# A minibinder for the tryptophan helix of an acetyltransferase

One tryptophan sits at the center of this site, a broad, flat, greasy side chain on a helix, with small polar and aliphatic neighbors around it. Anything that docks here has to lay something against it.

The target is UDP-4-amino-4,6-dideoxy-N-acetyl-beta-L-altrosamine N-acetyltransferase, an enzyme that transfers an acetyl group to a sugar nucleotide; the sequence shown may be one domain of it. All structures and outcomes here were computed, the outcomes from interface scores, and none was measured by experiment.

Target sequence: MIKGKKVTLRALEKEDLSNCWRWINDPEITEGLYMIFPVSRYEEEKWYENRINDDKNKYFAIEADEKHIGNIGLHNIDWINRKAELGILIGEKDYLNKGYGTDAIKTVLRYAFNKMNLHKIELRVYEFNKRAIRCYEKCGFKKEGVLRDDVYRDGKYHNTVIMSILRSEFHEI

Starting binder, a 74-residue helical minibinder: SSASDVLSQEAFERLLKKAEKLDAPGAERLIREYARKVDEAMATSSPFSSFQQWFFKIILAAAARILKREKEES

Computed backbone of the complex, before any changes:
């Protein structure tokens, strides 16, 4: 259990899974979702070998007001280069745009840098998702690259922005 | 449509309830068969992005592992 200012990050429990399924089925939630788990694809036989908590992945339920409101995690954890990728989803609409996502991100960054001794956290976000980009900038992330024509959606290609934060840039705000 | 049937909230919750009543190997087999049905539904009709398709399967993998842990601890 990892406490932030507004949220608590905890282990994913069985009772959380119905929320996860509901959120991924909701187009309003999933339109900006691509980057929660930007991992390699798995073949049918190997999909369940992808552990939610192992050496390469750490996933948490986001809790606020004693309610499961979303998920946040680190994936593709590279212990040699001390880096990982961030994915977040706030699924409860009443909790959007009220600082809960920002607090969850800062909370997991503190854990990644102080407890996991990581050096760098990266993420990918659609260029058209200006709100998410601004949220990540408020957490100290900086743009470092653009994947041109990375995704085809709604009849056209869109760019993906790569953002990152280094341990030395993280201020426990 | 058949895609929305297997992906529906009601179908997923029925899966979880059935899996809870089985032993660990039975629960894992049931969830694996369900994951294959999800793949089939997405192959024939898919309004979902490749990451959404992945995420459905990740949730099923999480369900299998959580239930296995609980059954081995009881």
């Amino acid at each position: 259990m990892i406490k932030g200012k507004k949220v608590t990050l905890r282990a994913l429990e069985k009772e959380d899974l119905s929320n996860c399924w509901r959120w991924i089925n909701d187009p309003e939630i999933t339109e900006g979702l691509y980057m929660i788990f930007p991992v390699s694809r798995y073949e049918e036989e190997k999909w369940y070998e992808n552990r939610i908590n192992d050496d390469k992945n750490k996933y948490f339920a986001i809790e606020a007001d004693e309610k499961h409101i979303g998920n946040i995690g680190l994936h593709n954890i590279d212990w040699i280069n001390r880096k990982a990728e961030l994915g977040i989803l706030i699924g409860e609409k009443d909790y959007l745009n009220k600082g809960y996502g920002t607090d969850a991100i800062k909370t997991v960054l503190r854990y990644a840098f102080n407890k996991m001794n990581l050096h760098k956290i990266e993420l990918r976000v659609y260029e058209f998702n200006k709100r998410a980009i601004r949220c990540y900038e408020k957490c100290g992330f900086k743009k470092e690259g653009v994947l041109r024509d990375d995704v085809y959606r709604d009849g056209k290609y869109h760019n993906t922005v790569i953002m990152s934060i280094l341990r030395s840039e993280f201020h426990e705000i | 449509s058949s895609a929305s049937d297997v992906l529906s909230q009601e179908a997923f919750e029925r899966l979880l309830k059935k899996a809870e009543k089985l032993d660990a190997p039975g629960a894992e087999r049931l969830i694996r068969e369900y994951a294959r049905k999800v793949d089939e539904a997405m192959a024939t009709s898919s309004p979902f992005s490749s990451f959404q398709q992945w995420f459905f399967k990740i949730i099923l993998a999480a369900a299998a592992r959580i239930l296995k842990r609980e059954k081995e601890e009881s």

The tryptophan is the target's W21. Along the same helix lie K14, L17, S18, C20, I24 and N25. A loop carrying I36 and F37 borders it on one side, and a second stretch with W47, Y48, R51 and I52 on another. In the starting model, binder helix 4 covers much of this surface with F55, F56, I59 and L60, while helix 2 adds F12 and Q9. At the rim, binder E20, R69 and E70 sit near the target's charged E13 and K14.

Each variant below is compared with the incumbent, the best design so far, which at first is the starting binder.

## L16Y/A35R

This variant changes L16, in binder helix 2, to tyrosine and A35, in helix 3, to arginine. It is predicted to bind much worse, so the incumbent stays.

L16 packs against the target's L17. Y16 still does, and reaches K14 as well, while position 35 has no steady target contact before or after. The larger change is that the whole binder shifts: Q9 loses its hydrogen bond to the backbone of R22, and F56 leaves N25. Two bulkier side chains may not fit the original docking, but the pair can't be separated.

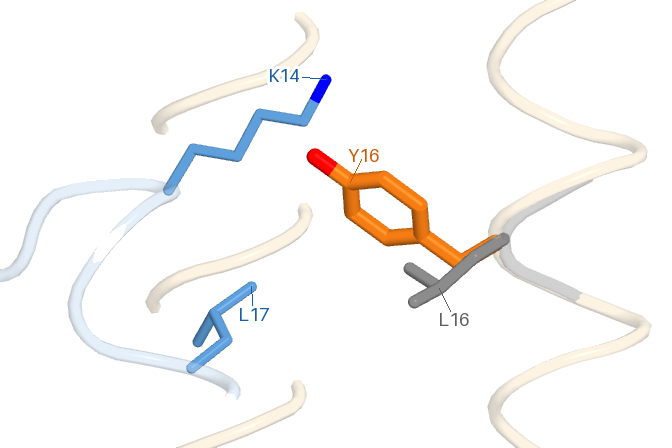
The L16Y edit beside target residues K14 and L17, with the old binder laid onto the new pose, the old side chain in gray, the new one in orange and the target's residues in blue. The close-ups each come from a single predicted structure, whose polar contacts are dashed; the text goes by what most predictions agree on, which may be fewer bonds.

## E20D

Here E20, on binder helix 2, becomes aspartate. Predicted binding is about the same, and the incumbent is kept.

E20 packs on the target's K14 and forms a salt bridge with it. D20 keeps the salt bridge but loses the packing, as its shorter side chain would suggest. The negative charge is preserved, which may be why so little changes.

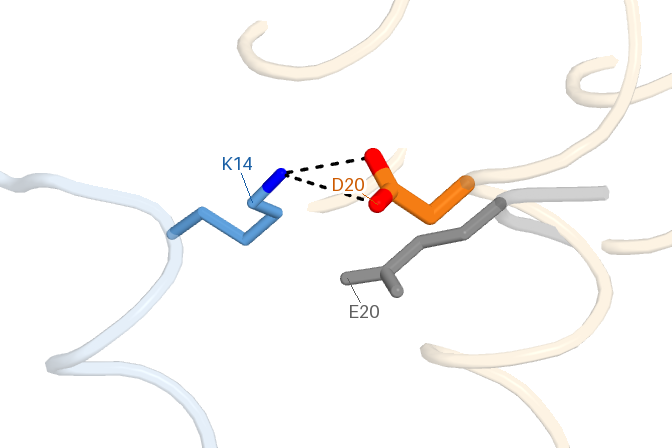
The E20D edit beside target residue K14.

## E20A/R69A

This variant replaces two charged binder residues with alanine: E20 on helix 2 and R69 on helix 4. The modelled interaction is about as strong as before, so neither edit is carried forward.

Both salt bridges disappear, E20 with the target's K14 and R69 with the target's E13. Binder E70 also no longer sits close to the like-charged E13, which may offset part of the loss. Neither salt bridge looks essential in this prediction, though the two were removed together.

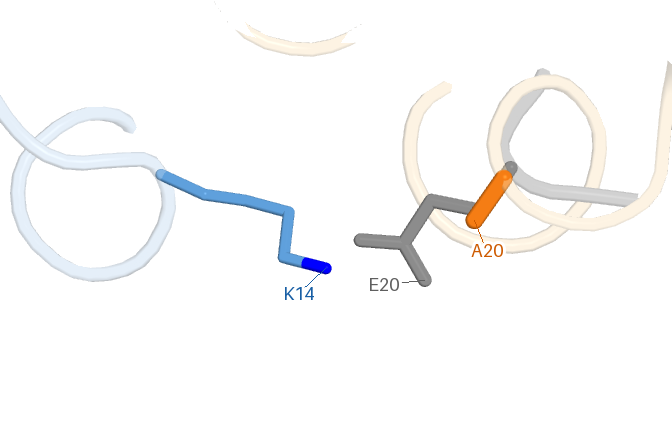
The E20A edit beside target residue K14.

## Q9V/W54S

Q9, near the start of binder helix 2, becomes valine, and W54, on helix 4, becomes serine. Together they are predicted to improve binding, and both edits are carried into the new incumbent.

Q9 makes hydrogen bonds to the backbone of the target's S18 and R22 and packs on W21 and R22. V9 gives up the hydrogen bonds but keeps the packing. W54 has no steady target contact, whereas S54 touches the target's Y42. Elsewhere, binder V38 now packs on W21 and A64 on Y48. A greasy side chain suits the tryptophan's face, which may help, though the gain can't be assigned to either edit.

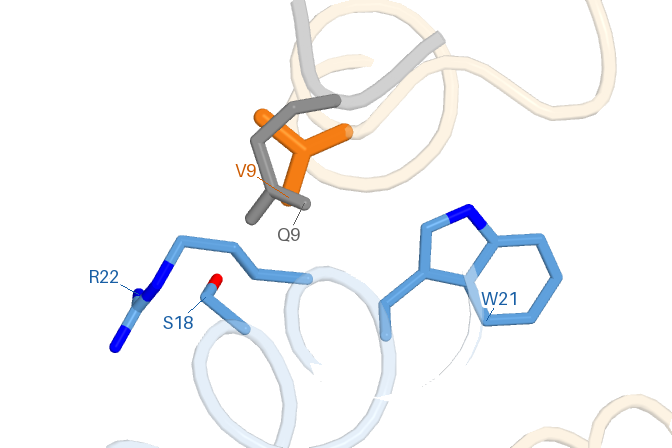
The Q9V edit beside target residues S18, W21 and R22.

## F56P/I59T

Two helix 4 residues facing the target's tryptophan helix change here: F56 to proline and I59 to threonine. The variant is predicted to bind worse, and the incumbent stands.

F56 packs on W21, I24 and N25; P56 keeps only W21. I59 packs on L17, C20 and W21; T59 loses L17. Binder L7 also loses its backbone hydrogen bond to N25. Both edits remove greasy surface, and proline is a poor fit within a helix, so either could contribute.

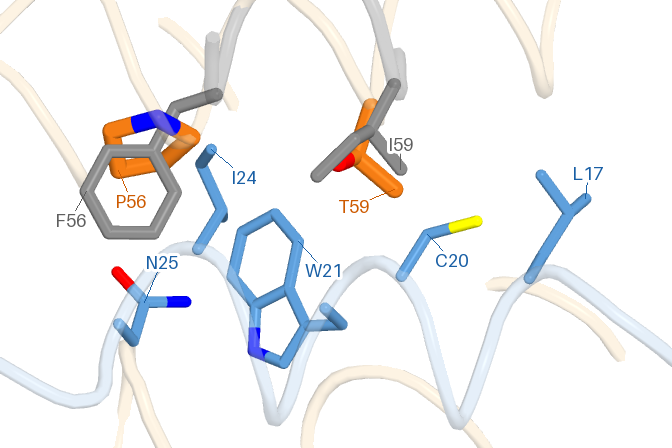
The F56P and I59T edits beside target residues L17, C20, W21, I24 and N25.

## K57G/R65V

This variant trims two long, positively charged side chains on binder helix 4, K57 to glycine and R65 to valine. It is predicted to bind about as well as the incumbent, which is retained.

K57 packs on the target's W47, and G57 makes only slight contact there and with R51. R65 lies lightly against R51 and I52; V65 is just as loosely placed, near Y48, I52 and N53. Neither long side chain seems to be contributing much in this model, although opposing effects could be hidden in the pair.

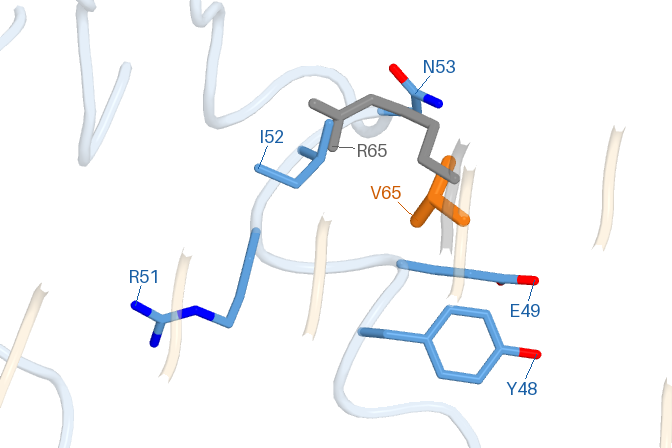
The R65V edit beside target residues Y48, E49, R51, I52 and N53.

## L60Y

A single edit turns L60, on binder helix 4, into tyrosine. It is predicted to impair binding severely, and the incumbent is unchanged.

L60 packs on two target tryptophans, W21 and W47. With Y60, the model no longer settles on a reliable placement, so no new contacts can be read from it. The likely reason is size: the space that holds leucine may not admit a tyrosine ring and its hydroxyl.

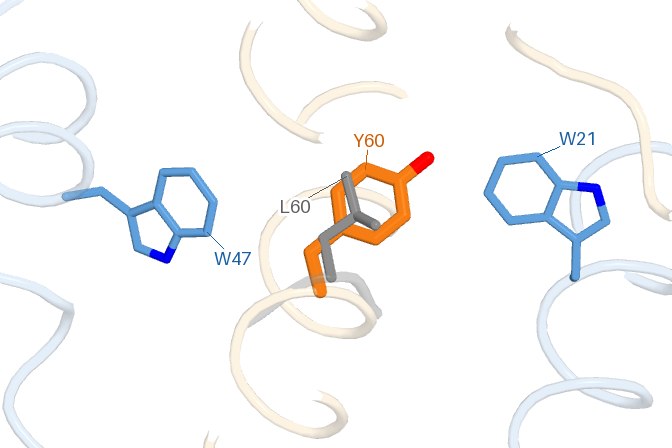
The L60Y edit beside target residues W21 and W47.

## F12L

F12, on binder helix 2, becomes leucine, with nothing else altered. The modelled interaction gets weaker, so F12 stays.

F12 packs on the target's L17, S18 and W21. L12 still touches L17 and W21 but not S18, and neighboring binder E13 loses its packing on S18 too. Leucine is greasy but smaller and not aromatic, so it probably covers less of this patch.

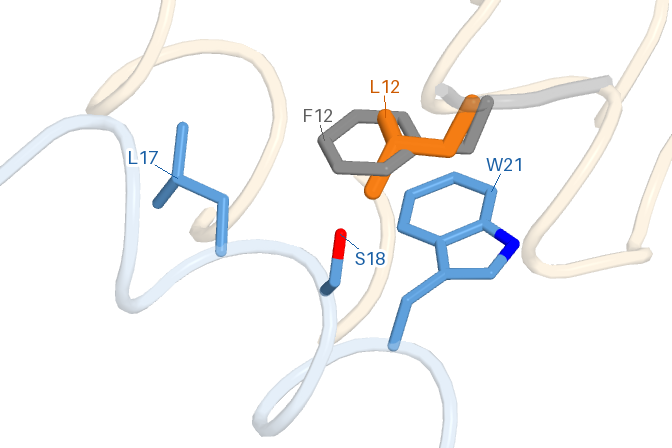
The F12L edit beside target residues L17, S18 and W21.

## E20R/V38I

This variant reverses the charge of E20, on binder helix 2, with arginine, and extends V38, on helix 3, to isoleucine. It is predicted to bind worse, and both edits are dropped.

E20 pairs with the target's K14; R20 puts a second positive charge close to it. I38 still packs on W21, as V38 does, while binder A64 loses its contact with Y48. Repulsion at K14 is a plausible cause, and fits with aspartate and alanine being tolerated at position 20, but the V38I edit keeps this from being a clean test.

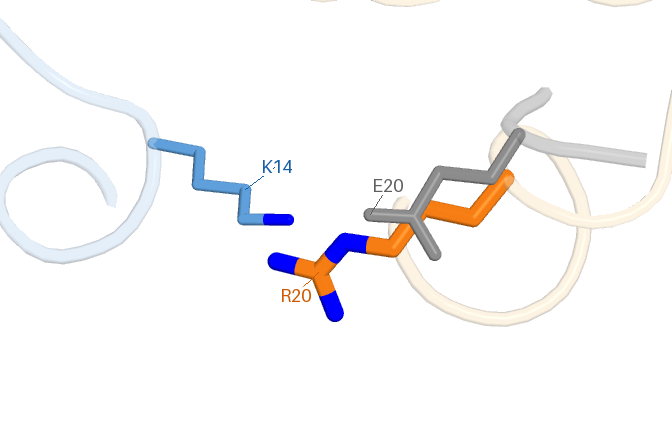
The E20R edit beside target residue K14.

## I58L/R65E

Two helix 4 positions change: I58 to leucine, its close relative, and R65 to glutamate, its opposite in charge. The pair is predicted to boost binding and becomes part of the incumbent.

R65 only grazes the target's R51 and I52. E65 packs on R51 and hydrogen-bonds to the backbone of I52. I58 has no steady contact, and L58 gains just a light one with I52. Binder I66 now packs on I52 as well, while A64 leaves Y48. A negative side chain should be more at ease than a positive one beside R51, though the credit belongs to the pair.

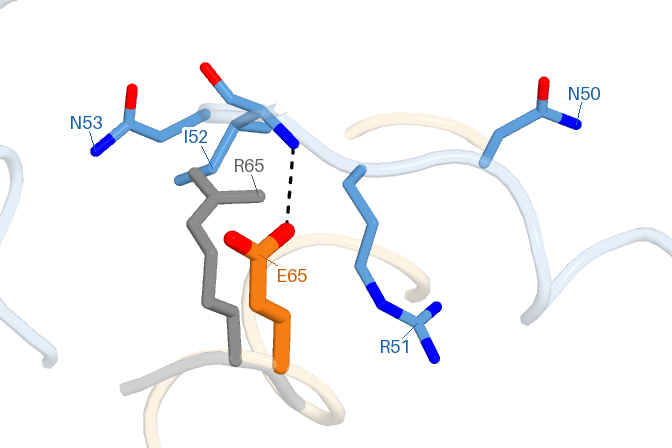
The R65E edit beside target residues N50, R51, I52 and N53.

## F55Q

One edit swaps F55, on binder helix 4, for glutamine. It is predicted to bind better than the incumbent, and Q55 is carried forward.

F55 packs on the target's I24 and F37. Q55 keeps both, adds I36, and hydrogen-bonds to the backbone of I36 and F37. Binder F51 moves its packing from F37 to Y34. Glutamine can satisfy polar backbone groups that phenylalanine cannot, which may explain the gain.

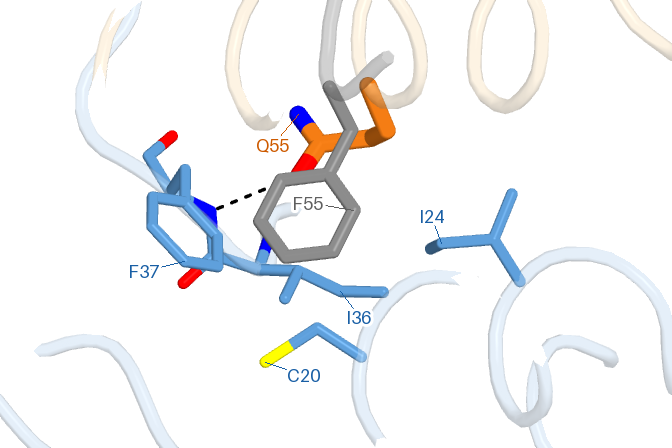
The F55Q edit beside target residues C20, I24, I36 and F37.

## F48L/E65L

F48, in the loop before binder helix 4, and E65, on that helix, both become leucine. The variant is predicted to diminish binding, so F48 and E65 remain.

F48 packs on the target's N25, and L48 has no steady contact. E65 packs on R51 and I52 and hydrogen-bonds to the backbone of I52 and N53; L65 retains only the packing on I52. Binder I66 also leaves L17. Leucine cannot make the polar contacts of glutamate, but the loss at position 48 may matter too.

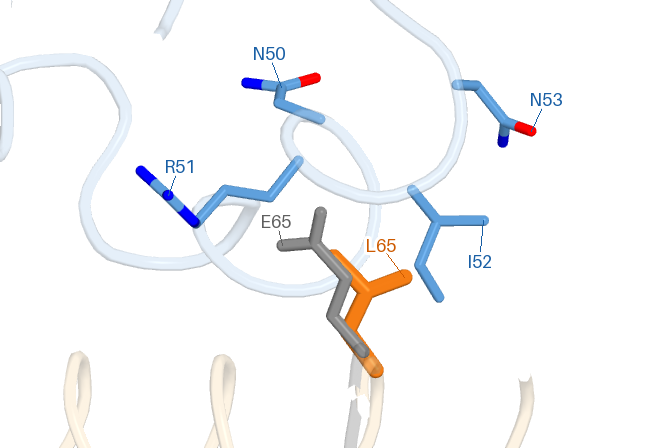
The E65L edit beside target residues N50, R51, I52 and N53.

## F12H/F56E

This variant makes two phenylalanines polar: F12, on binder helix 2, becomes histidine, and F56, on helix 4, becomes glutamate. It is predicted to bind far worse, and the incumbent holds.

F12 packs on the target's L17, S18 and W21, and F56 on W21, I24 and N25. In the variant, neither replacement has a dependable position in the model. Polar and charged groups are poorly suited to a greasy surface, which is probably the problem, but how much each edit costs is unknown.

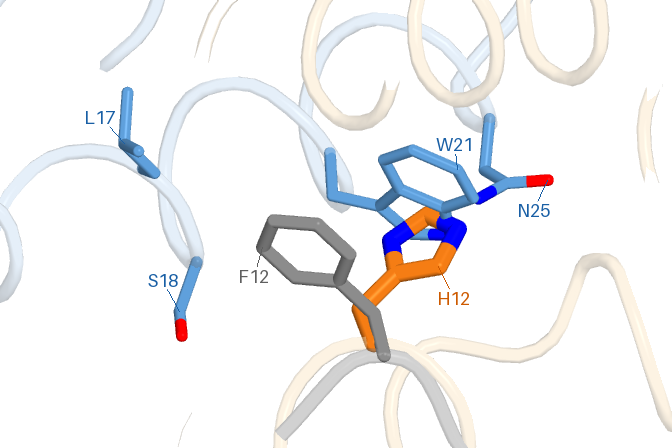
The F12H edit beside target residues L17, S18, W21 and N25, with the variant laid onto the earlier design's pose.

## F56V/E65N

On binder helix 4, F56 becomes valine and E65 becomes asparagine. Binding is predicted to be worse, and neither edit is kept.

F56 packs on the target's W21, I24 and N25; V56 reaches only W21. N65 trades glutamate's contacts with R51, I52 and N53 for a hydrogen bond to the backbone of N50. Binder L7 loses its backbone hydrogen bond to N25, V9 its packing on W21, and K57 its salt bridge with E44. Both new side chains are smaller, so lost coverage is a reasonable guess.

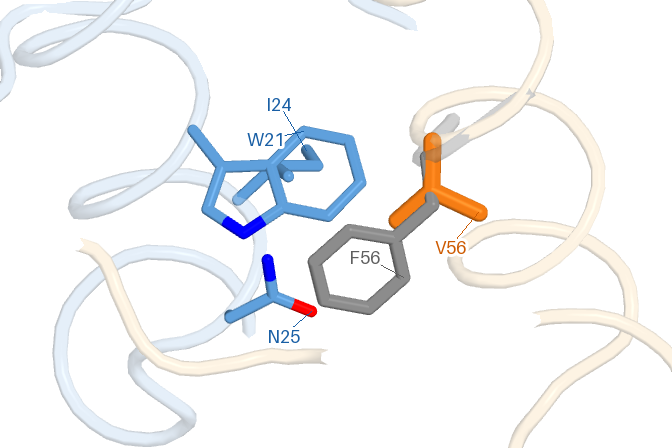
The F56V edit beside target residues W21, I24 and N25.

## L58M/L60M

Two leucines on binder helix 4, L58 and L60, become methionine. The variant is predicted to bind worse, leaving the incumbent in place.

L58 packs on the target's F37, V39 and N50; M58 keeps F37 but exchanges the others for P38. M60 still packs on W21 and W47, just as L60 does, and binder I59 gains I24. The visible loss is at position 58, yet the contacts don't fully explain the result. Methionine's greater flexibility may carry a cost at either site.

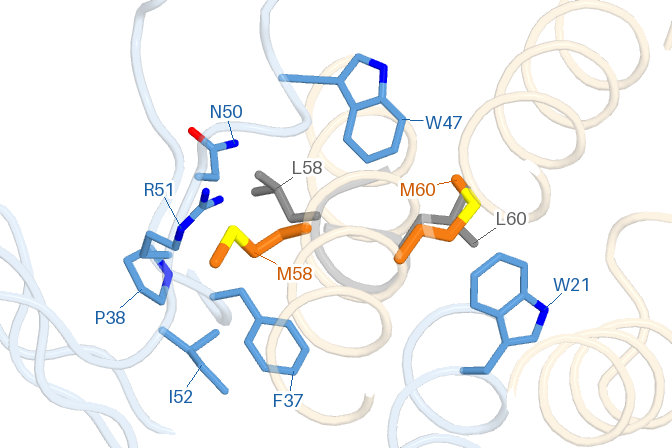
The L58M and L60M edits beside target residues W21, F37, P38, W47, N50, R51 and I52.

## V9P/K57P

Proline replaces V9, on binder helix 2, and K57, on helix 4. This variant is predicted to impair binding, and the incumbent is not replaced.

V9 packs on the target's W21 and R22, while P9 only brushes them and N25. K57 forms a salt bridge with E44 and packs on W47; P57 loses the salt bridge and most of the packing. Some contacts are gained elsewhere, including binder L16 on L17. Proline tends to disturb helices, so either edit could be responsible.

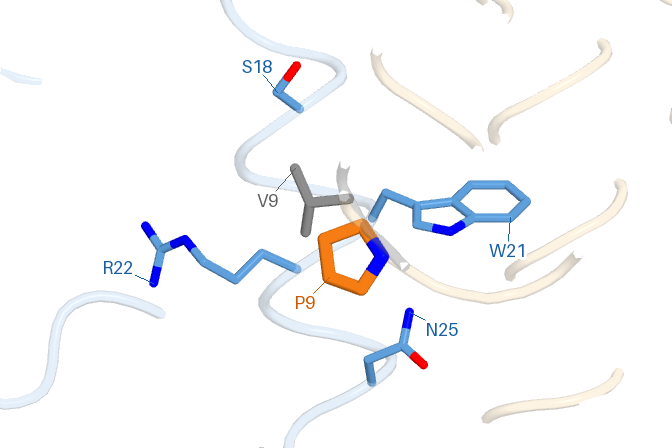
The V9P edit beside target residues S18, W21, R22 and N25.

## The final design

The best design overall is the starting binder with Q9V, W54S, F55Q, I58L and R65E. It is predicted to bind far better than the start, and its modelled interface is confident.

Final binder: SSASDVLSVEAFERLLKKAEKLDAPGAERLIREYARKVDEAMATSSPFSSFQQSQFKLILAAAAEILKREKEES

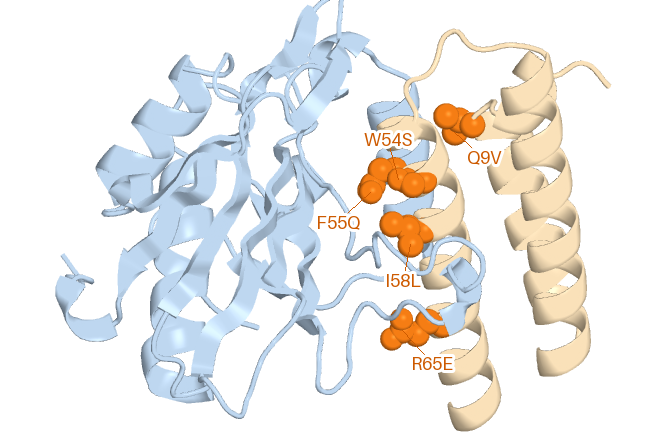
The whole final complex, with the target in pale blue, the binder in pale orange and the side chains that differ from the start as orange spheres.

## What this target wants from a binder

The predictions favor a greasy, well-fitted core around the target's W21. At binder position 12, phenylalanine is preferred to leucine, the one clean comparison there. Position 56 also seems to want phenylalanine, since every variant that replaces it fares worse, though always alongside another edit. Position 60, against W21 and W47, favors leucine: tyrosine is costly on its own, and methionine does no better as half of a pair. Valine at position 9 and leucine at position 58 belong to favorable pairs, so their own shares are uncertain.

Around that core, the predictions favor polar side chains where they can meet exposed backbone. Glutamine at position 55, beside I36 and F37, is the clearest case, because it was tested alone. Glutamate at position 65, near R51, I52 and N53, looks similar, but every test of it included a second edit.

At position 20, facing K14, a negative or neutral side chain appears acceptable and a positive one risky. What to avoid, as far as these predictions go, is polar or charged groups against the tryptophan helix, proline within the binder's helices, and extra bulk where leucine already fits.